Designing a nanobody against ThiS

A phenylalanine near the tail of ThiS, a bacterial sulfur carrier protein, offers a binder an aromatic ring to cover. The surrounding site mixes nonpolar side chains with acidic and basic ones.

Target sequence: MKITVNGKSLEISANTTVQQLVEQLDLGHERIAVEHNRHILDPGDFATATIEEGDTLEIVRFVGGG

Starting nanobody: QLQLVESGGGLVQAGGSLRLSCTASGRTHVMGWFRQGPGKEREFVALINGDGRSAYYADSVKGRFTISRDNAKNTLYLQMNSLKSEDTAVYYCAAFNPTDDIVNMEEYWGKGTRVTVSS

Modelled complex:
């Protein structure tokens, strides 16, 4: 399925969760926030938030010191 | 490029309130507030999405701080209530814009505004 992440088109497998996408992008050890379809997710919801065709995500990394 | 200018910092007594503002010189997406206390690393305070309808807060400020934005004025706000001495810090406005790399966003930071909470 085709989605948009940080303004870029990305093809991913059906039934992918936000947590799985984060891991696929090698961000699993980063301090991040995720906006899924205009809603900033609570990190506890990443594992159950299912991504669908045409979804938009913004992933923000909290890098210390800039 | 994009400039962020904070204002509204000052000295306030514990239990008091203060409202910070941040004016952006151009288009912004996700925005947030961060803070750096004396001798500490910069820490997350709050984020807000581009249209202002969804926000996320650090556990230490939930229920006391409210982030908001007025996109007609390109201005981000932080309402701080029930202030504590541990809230003493320089508060930074931040904006995060997409780049050519899907996993990296361009970060813009203000110079900060100082908040001192006295007992």
């Amino acid at each position: 399925m085709k989605i948009t992440v940080n303004g870029k088109s990305l093809e991913i497998s059906a039934n992918t969760t936000v947590q799985q996408l984060v891991e696929q992008l090698d961000l699993g050890h980063e301090r991040i926030a995720v906006e899924h379809n205009r809603h900033i997710l609570d990190p506890g919801d990443f594992a159950t938030a299912t991504i669908e065709e045409g979804d938009t995500l913004e992933i923000v990394r909290f890098v210390g010191g800039g | 490029q994009l400039q962020l200018v904070e204002s509204g910092g000052g000295l306030v007594q514990a239990g008091g309130s203060l409202r910070l503002s941040c004016t952006a010189s151009g288009r912004t997406h996700v925005m947030g507030w961060f803070r750096q206390g004396p001798g500490k690393e910069r820490e997350f305070v709050a984020l807000i999405n581009g249209d202002g309808r969804s926000a996320y807060y650090a556990d230490s400020v939930k229920g006391r701080f409210t982030i908001s934005r007025d996109n007609a004025k390109n201005t981000l706000y932080l309402q701080m209530n029930s202030l504590k001495s541990e809230d003493t810090a320089v508060y930074y406005c931040a904006a995060f814009n997409p780049t050519d790399d899907i996993v990296n966003m361009e970060e813009y930071w203000g110079k900060g505004t100082r908040v001192t909470v006295s007992s």

Residues are numbered sequentially along each chain, not by an antibody scheme. Every structure and outcome here is computed, and none has been tested in the laboratory.

At the start, binder Phe34, Phe44 and Leu47 surround that ring, target Phe62, while binder Val30, Phe96 and Met105 meet target Val60. Each variant changes the best design so far, initially this nanobody, and its changes are kept only where stated.

1. Q: What does p.Ser54Gly/p.Tyr56Asp/p.Ile102Leu do? A: It gives a predicted loss. Binder Ser54 and Tyr56 originally hold the target loop around Ile40, and binder Ile102 rests against target Val5, Lys8 and Leu10. The variant cannot be placed reliably, so its contacts are unknown and no single change can be blamed.

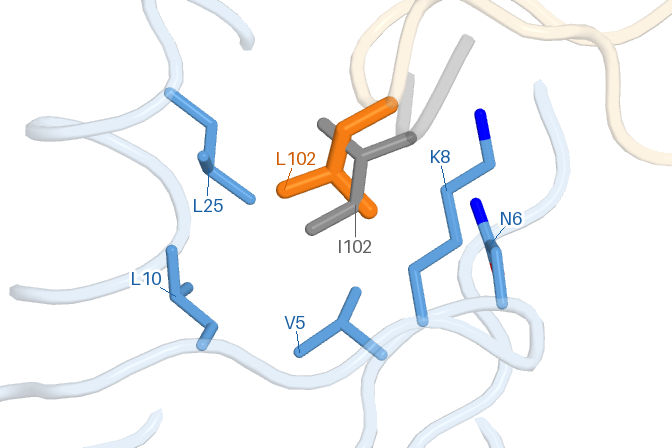
The p.Ile102Leu change, with the old side chain gray, the new one orange, and target Val5, Asn6, Lys8, Leu10 and Leu25 blue. These views use one predicted model apiece and draw its polar contacts as dashes; some don't hold up in repeat predictions, and the text doesn't count them.

2. Q: How does p.His29Asn/p.Pro98Arg fare? A: The modelled interface improves, and both changes are kept. The old residues hardly engage the target. Now binder Asn29 hydrogen-bonds to target Glu58, while binder Arg98 forms a salt bridge with it and lies against target Asn6 and Gly7. Giving this acid partners probably helps, though the two contributions cannot be separated.

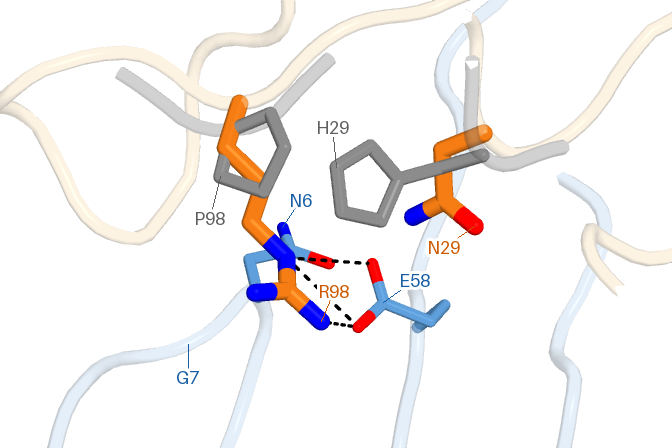
The p.His29Asn/p.Pro98Arg changes with target Asn6, Gly7 and Glu58.

3. Q: What follows from p.Asn29Asp? A: A large predicted loss follows. The hydrogen bond to target Glu58 disappears. Aspartate resembles asparagine in shape, but lacks its donor group and brings a negative charge that probably repels the glutamate.

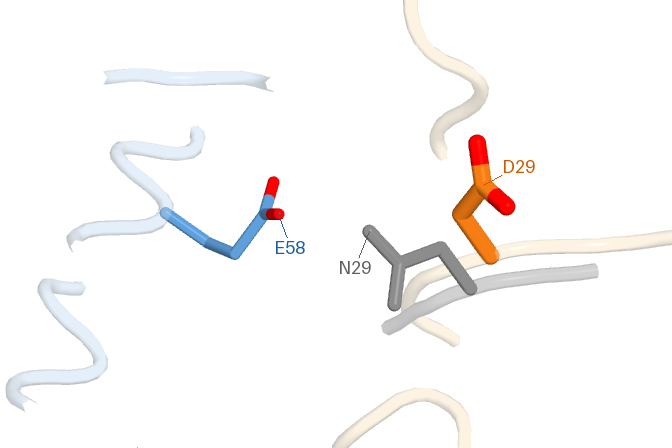
The p.Asn29Asp change with target Glu58.

4. Q: What happens with p.Val30Leu/p.Phe96Tyr/p.Glu107Gln? A: This is a predicted gain, and all three changes carry forward. Binder residue 30 shifts from target Val60 to Glu58, and binder residue 96 keeps target Val60 but leaves Phe62. Binder Gln107 gives up the glutamate's hold on target Val63. Elsewhere, binder Phe44 meets target Phe62 and binder Leu47 meets target Ile40. The overall fit may be better, but no one change earns the credit.

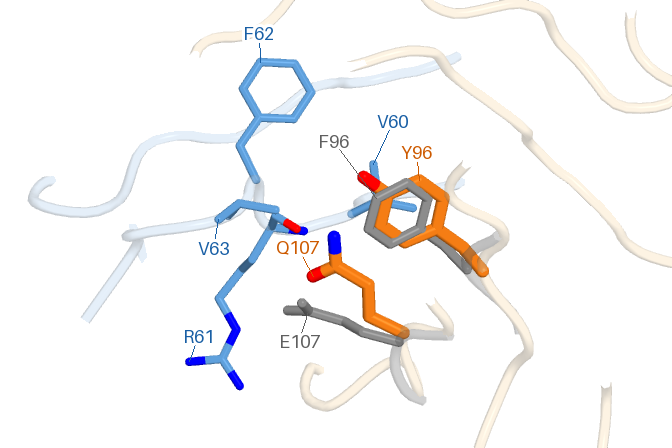
The p.Phe96Tyr/p.Glu107Gln changes with target Val60, Arg61, Phe62 and Val63.

5. Q: How does p.Asn29His/p.Asp101Glu/p.Gln107Glu compare? A: The modelled interface deteriorates. Binder His29 lacks the bond to target Glu58, although binder Glu107 gains one to the backbone of target Gly64. Binder residue 101 only grazes target Lys8 in either form. Removing either amide could be responsible.

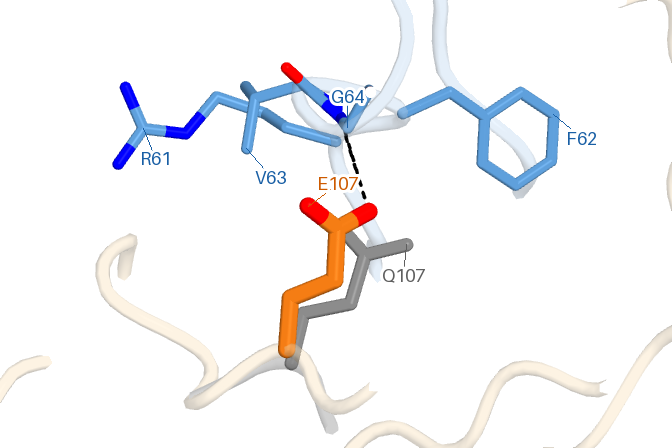
The p.Gln107Glu change with target Arg61, Phe62, Val63 and Gly64.

6. Q: What comes of p.Asn29Tyr/p.Ser54Phe/p.Gln107Phe? A: The result is a predicted loss. Binder Phe107 settles against target Ala33, Val60 and Phe62, and some new polar contacts form. However, binder residues 29, 49 and 54 lose their hydrogen bonds to target Glu58, Glu35 and the Ile40 backbone, respectively. The additions apparently do not compensate.

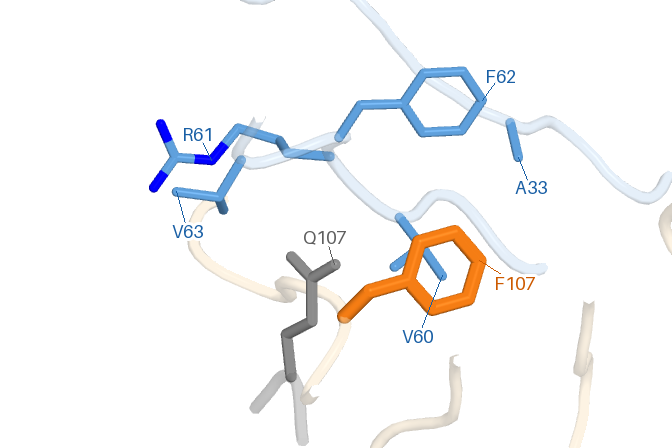
The p.Gln107Phe change with target Ala33, Val60, Arg61, Phe62 and Val63.

7. Q: What is the effect of p.Leu30Tyr/p.Thr99Phe/p.Asp100Asn? A: The modelled interface deteriorates sharply. Binder Tyr30 reaches beyond target Glu58 to Ile40 and Val60 and hydrogen-bonds to Glu35. Binder Phe99 finds no lasting partner, and binder Asn100 keeps a backbone bond to target Lys8. Meanwhile, binder Asn29, Asn49 and Arg98 each lose contact with part of the site, so the added bulk may displace useful neighbours.

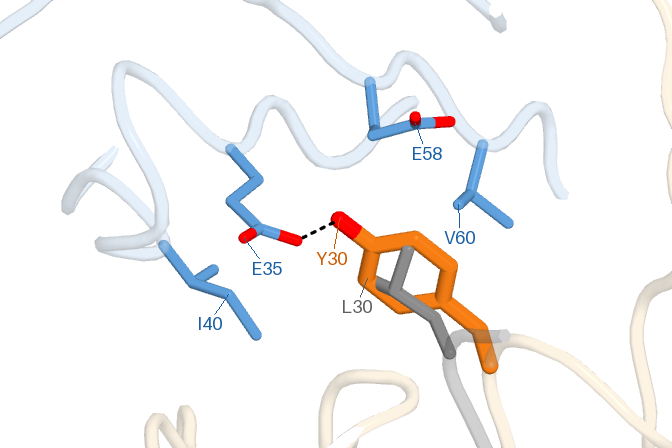
The p.Leu30Tyr change with target Glu35, Ile40, Glu58 and Val60.

8. Q: Where does p.Ile48Val/p.Val103Trp lead? A: The prediction is essentially unchanged. Binder residue 48 stays at the fringe of target Ile40. Binder Trp103 rests on target Leu25 as valine does and adds a backbone bond to target Arg61, but binder Ile102 leaves target Leu10. There seems to be room for a large ring, without a clear benefit.

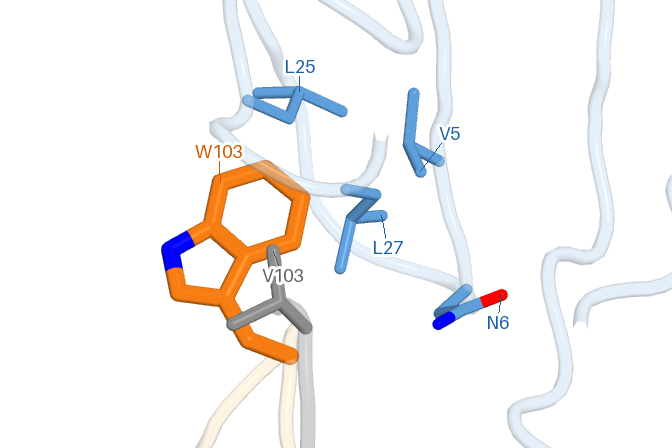
The p.Val103Trp change with target Val5, Asn6, Leu25 and Leu27.

9. Q: What about p.Ser54Trp/p.Arg98Thr/p.Met105His? A: The predicted loss is large. The variant removes the serine bonded to the backbone of target Ile40, the arginine paired with target Glu58, and the methionine covering target Asn6 and Val60. No dependable arrangement of the complex emerges to show which matters most.

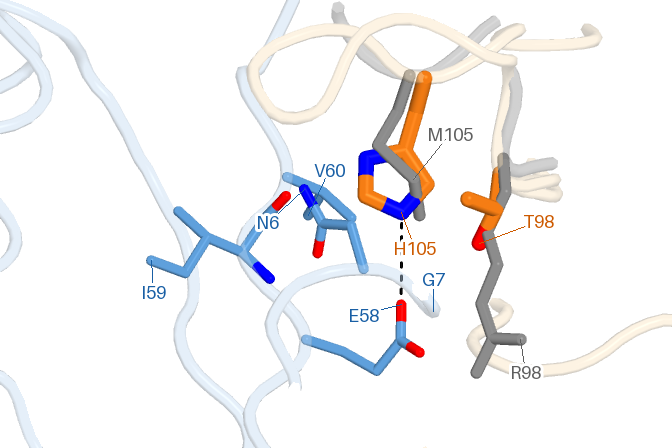
The p.Arg98Thr/p.Met105His changes with target Asn6, Gly7, Glu58, Ile59 and Val60.

10. Q: How does p.Arg98Lys fare? A: The modelled interface deteriorates markedly. Lysine retains the salt bridge to target Glu58 and the contacts with target Asn6 and Gly7, while binder Leu30 slips off Glu58. These contacts hardly explain so large an effect. Arginine's broad, flat charged group may supply a geometry that lysine cannot.

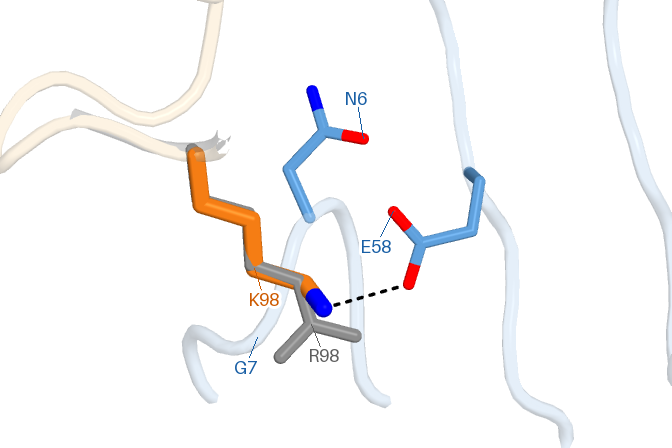
The p.Arg98Lys change with target Asn6, Gly7 and Glu58.

11. Q: What does p.Ser54Asn bring? A: It brings a predicted loss. Asparagine preserves serine's contacts with target His39 and the Ile40 backbone, and adds a hydrogen bond to His39. The contacts leave the result unexplained, though this spot may prefer a smaller polar side chain.

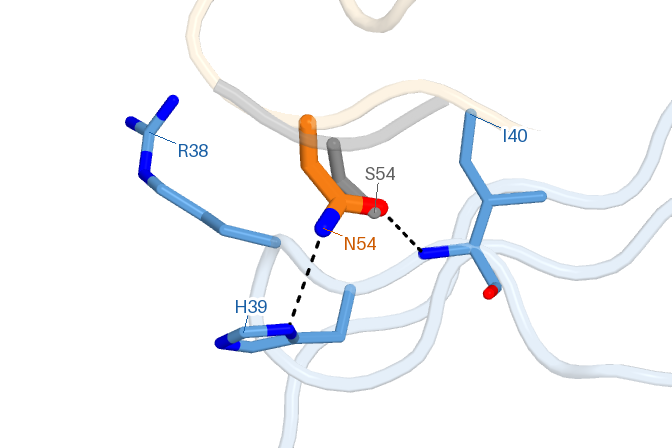
The p.Ser54Asn change with target Arg38, His39 and Ile40.

12. Q: What happens with p.Asn29Lys/p.Tyr96Phe/p.Thr99Trp? A: A large predicted loss results. Despite its opposite charge, binder Lys29 does not take over asparagine's contact with target Glu58. Binder Phe96 regains target Phe62, while binder Trp99 merely brushes target Asn6 and Lys8. Binder Leu30, Asn49 and Ile102 all lose some packing, suggesting a wider disturbance.

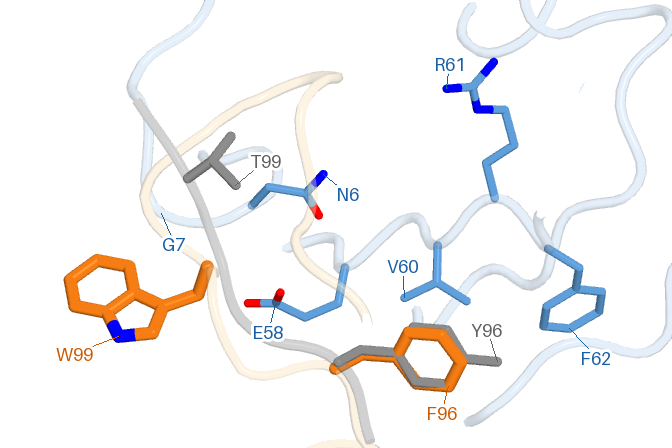
The p.Tyr96Phe/p.Thr99Trp changes with target Asn6, Gly7, Glu58, Val60, Arg61 and Phe62.

13. Q: What follows from p.Asn49Glu? A: The modelled interface deteriorates greatly. Binder Asn49 hydrogen-bonds to target Glu35 and the backbone of target Arg38. Glutamate loses these bonds and puts a negative charge beside Glu35, so repulsion and the missing donor are likely causes. Binder Asn29 and Leu30 also let go of target Glu58.

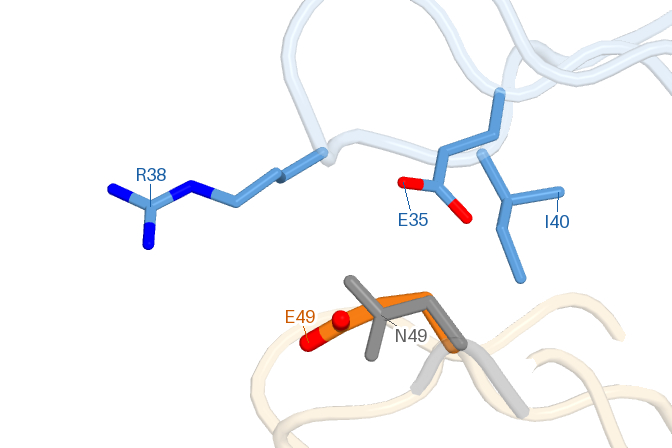
The p.Asn49Glu change with target Glu35, Arg38 and Ile40.

14. Q: How does p.Asn49Tyr/p.Tyr96Met/p.Asp100Arg compare? A: It shows a large predicted loss. The old residues engage target Glu35, Val60 and Lys8, respectively, and the new complex is too uncertain to read. Losing binder Asn49 is a plausible cause, given the previous variant, but the other changes may contribute.

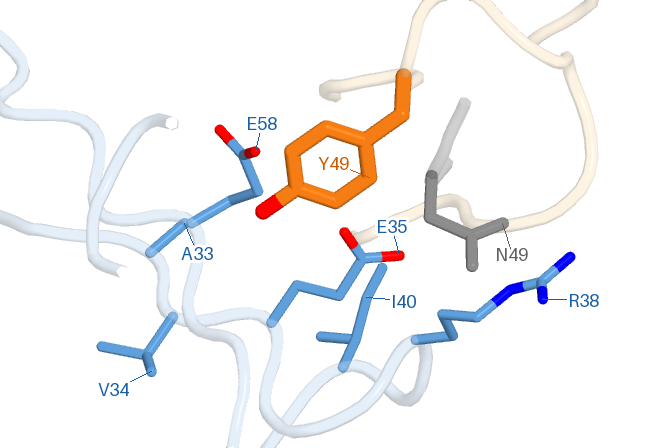
The p.Asn49Tyr change with target Ala33, Val34, Glu35, Arg38, Ile40 and Glu58.

15. Q: What does p.Leu30Phe do? A: The modelled interface holds about level. The ring keeps target Glu58 and adds target Glu35, Ile40 and Val60. In exchange, binder Asn49 loses packing against target Glu35, and binder Met105 against target Asn6. These effects may cancel.

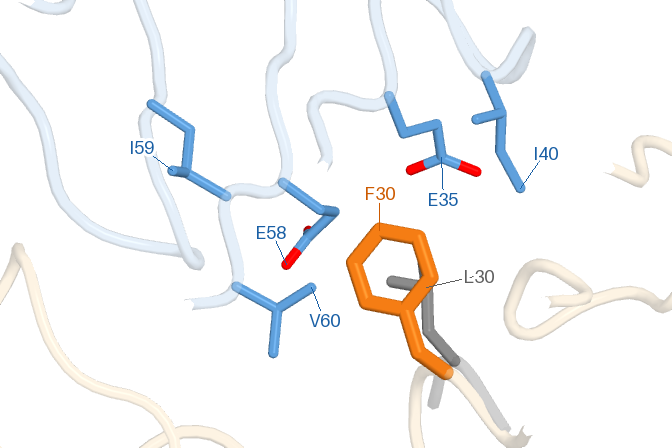
The p.Leu30Phe change with target Glu35, Ile40, Glu58, Ile59 and Val60.

16. Q: What comes of p.Asp51Glu/p.Thr99Tyr/p.Asn104Gln? A: There is a large predicted loss. The longer binder Glu51 reaches target Arg38 to form a salt bridge, and binder Tyr99 stays marginal to target Lys8. Binder Gln104 loses asparagine's hydrogen bond to target Arg61, which may matter more than the new bridge, though no variant tests this alone.

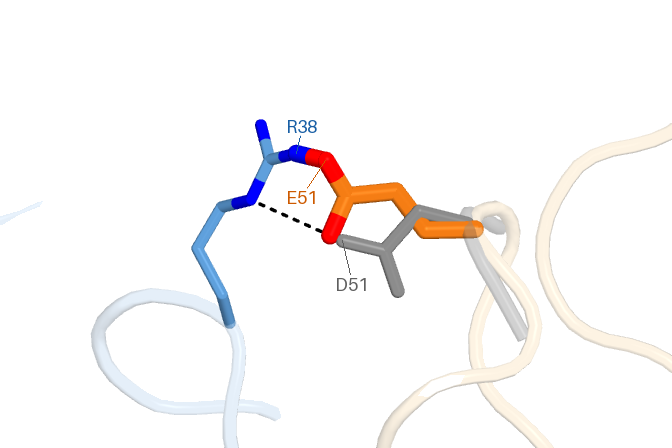
The p.Asp51Glu change with target Arg38.

17. Q: What is the effect of p.Gly50Ala? A: The modelled interface improves, and the change is kept. Neither residue makes a lasting target contact. Elsewhere, binder Tyr96 gains target Phe62, while binder Asn29 loses its bond to target Glu58. The benefit seems indirect, perhaps because alanine restricts the backbone next to binder Asn49.

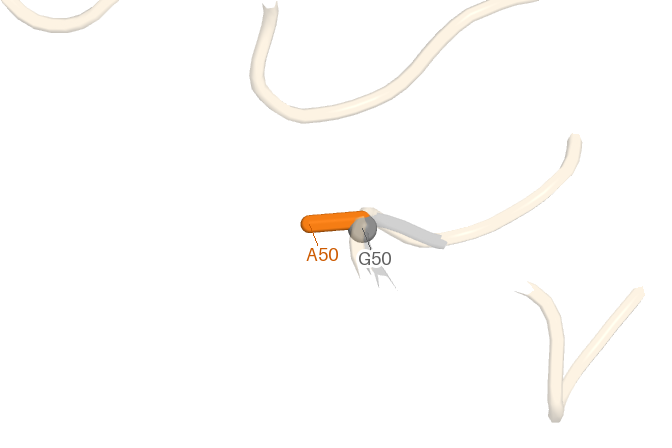
The p.Gly50Ala change, with no target residue near enough to draw.

Variant 17 is the best design overall, carrying p.His29Asn/p.Val30Leu/p.Gly50Ala/p.Phe96Tyr/p.Pro98Arg/p.Glu107Gln. It represents a large predicted gain over the start, and its interface is modelled with confidence.

Final sequence: QLQLVESGGGLVQAGGSLRLSCTASGRTNLMGWFRQGPGKEREFVALINADGRSAYYADSVKGRFTISRDNAKNTLYLQMNSLKSEDTAVYYCAAYNRTDDIVNMEQYWGKGTRVTVSS

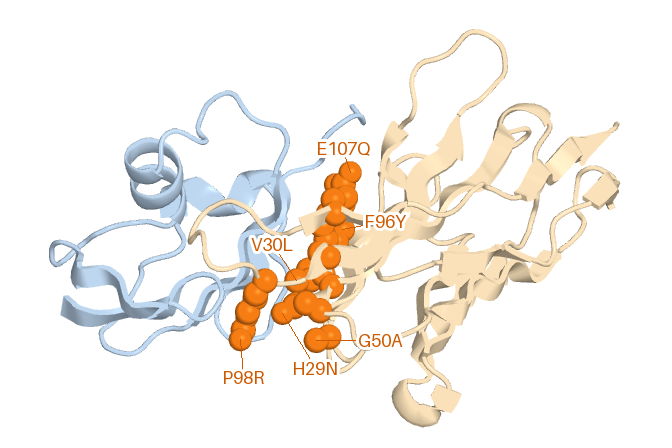
The whole final complex, with the target pale blue, the binder pale orange, and side chains that differ from the start as orange spheres.

The predictions favor a binder that covers this target's nonpolar patches with aromatic and aliphatic side chains. Binder Phe34, Phe44 and Tyr96 meet target Phe62, and binder Tyr96 and Met105 cover target Val60. Binder Leu30, Leu47 and Tyr56 surround target Ile40, while binder Ile102 and Val103 reach target Val5, Leu10 and Leu25. Phenylalanine at binder position 30 and tryptophan at 103 are tolerated without a predicted gain.

The favored polar residues are specific. Single changes support binder Asn49 as a neutral donor to target Glu35, binder Ser54 against the target Ile40 backbone, and binder Arg98 over lysine at target Glu58. They also support alanine at binder position 50 and asparagine over aspartate at 29, even though the final design does without that asparagine's hydrogen bond. The case for binder Asn104 at target Arg61 is less direct.

The predictions disfavor acidic side chains facing target Glu35 or Glu58. Aromatic rings at binder positions 54 and 99 also accompany predicted losses, though always alongside other changes. An added contact is best judged together with whatever it displaces.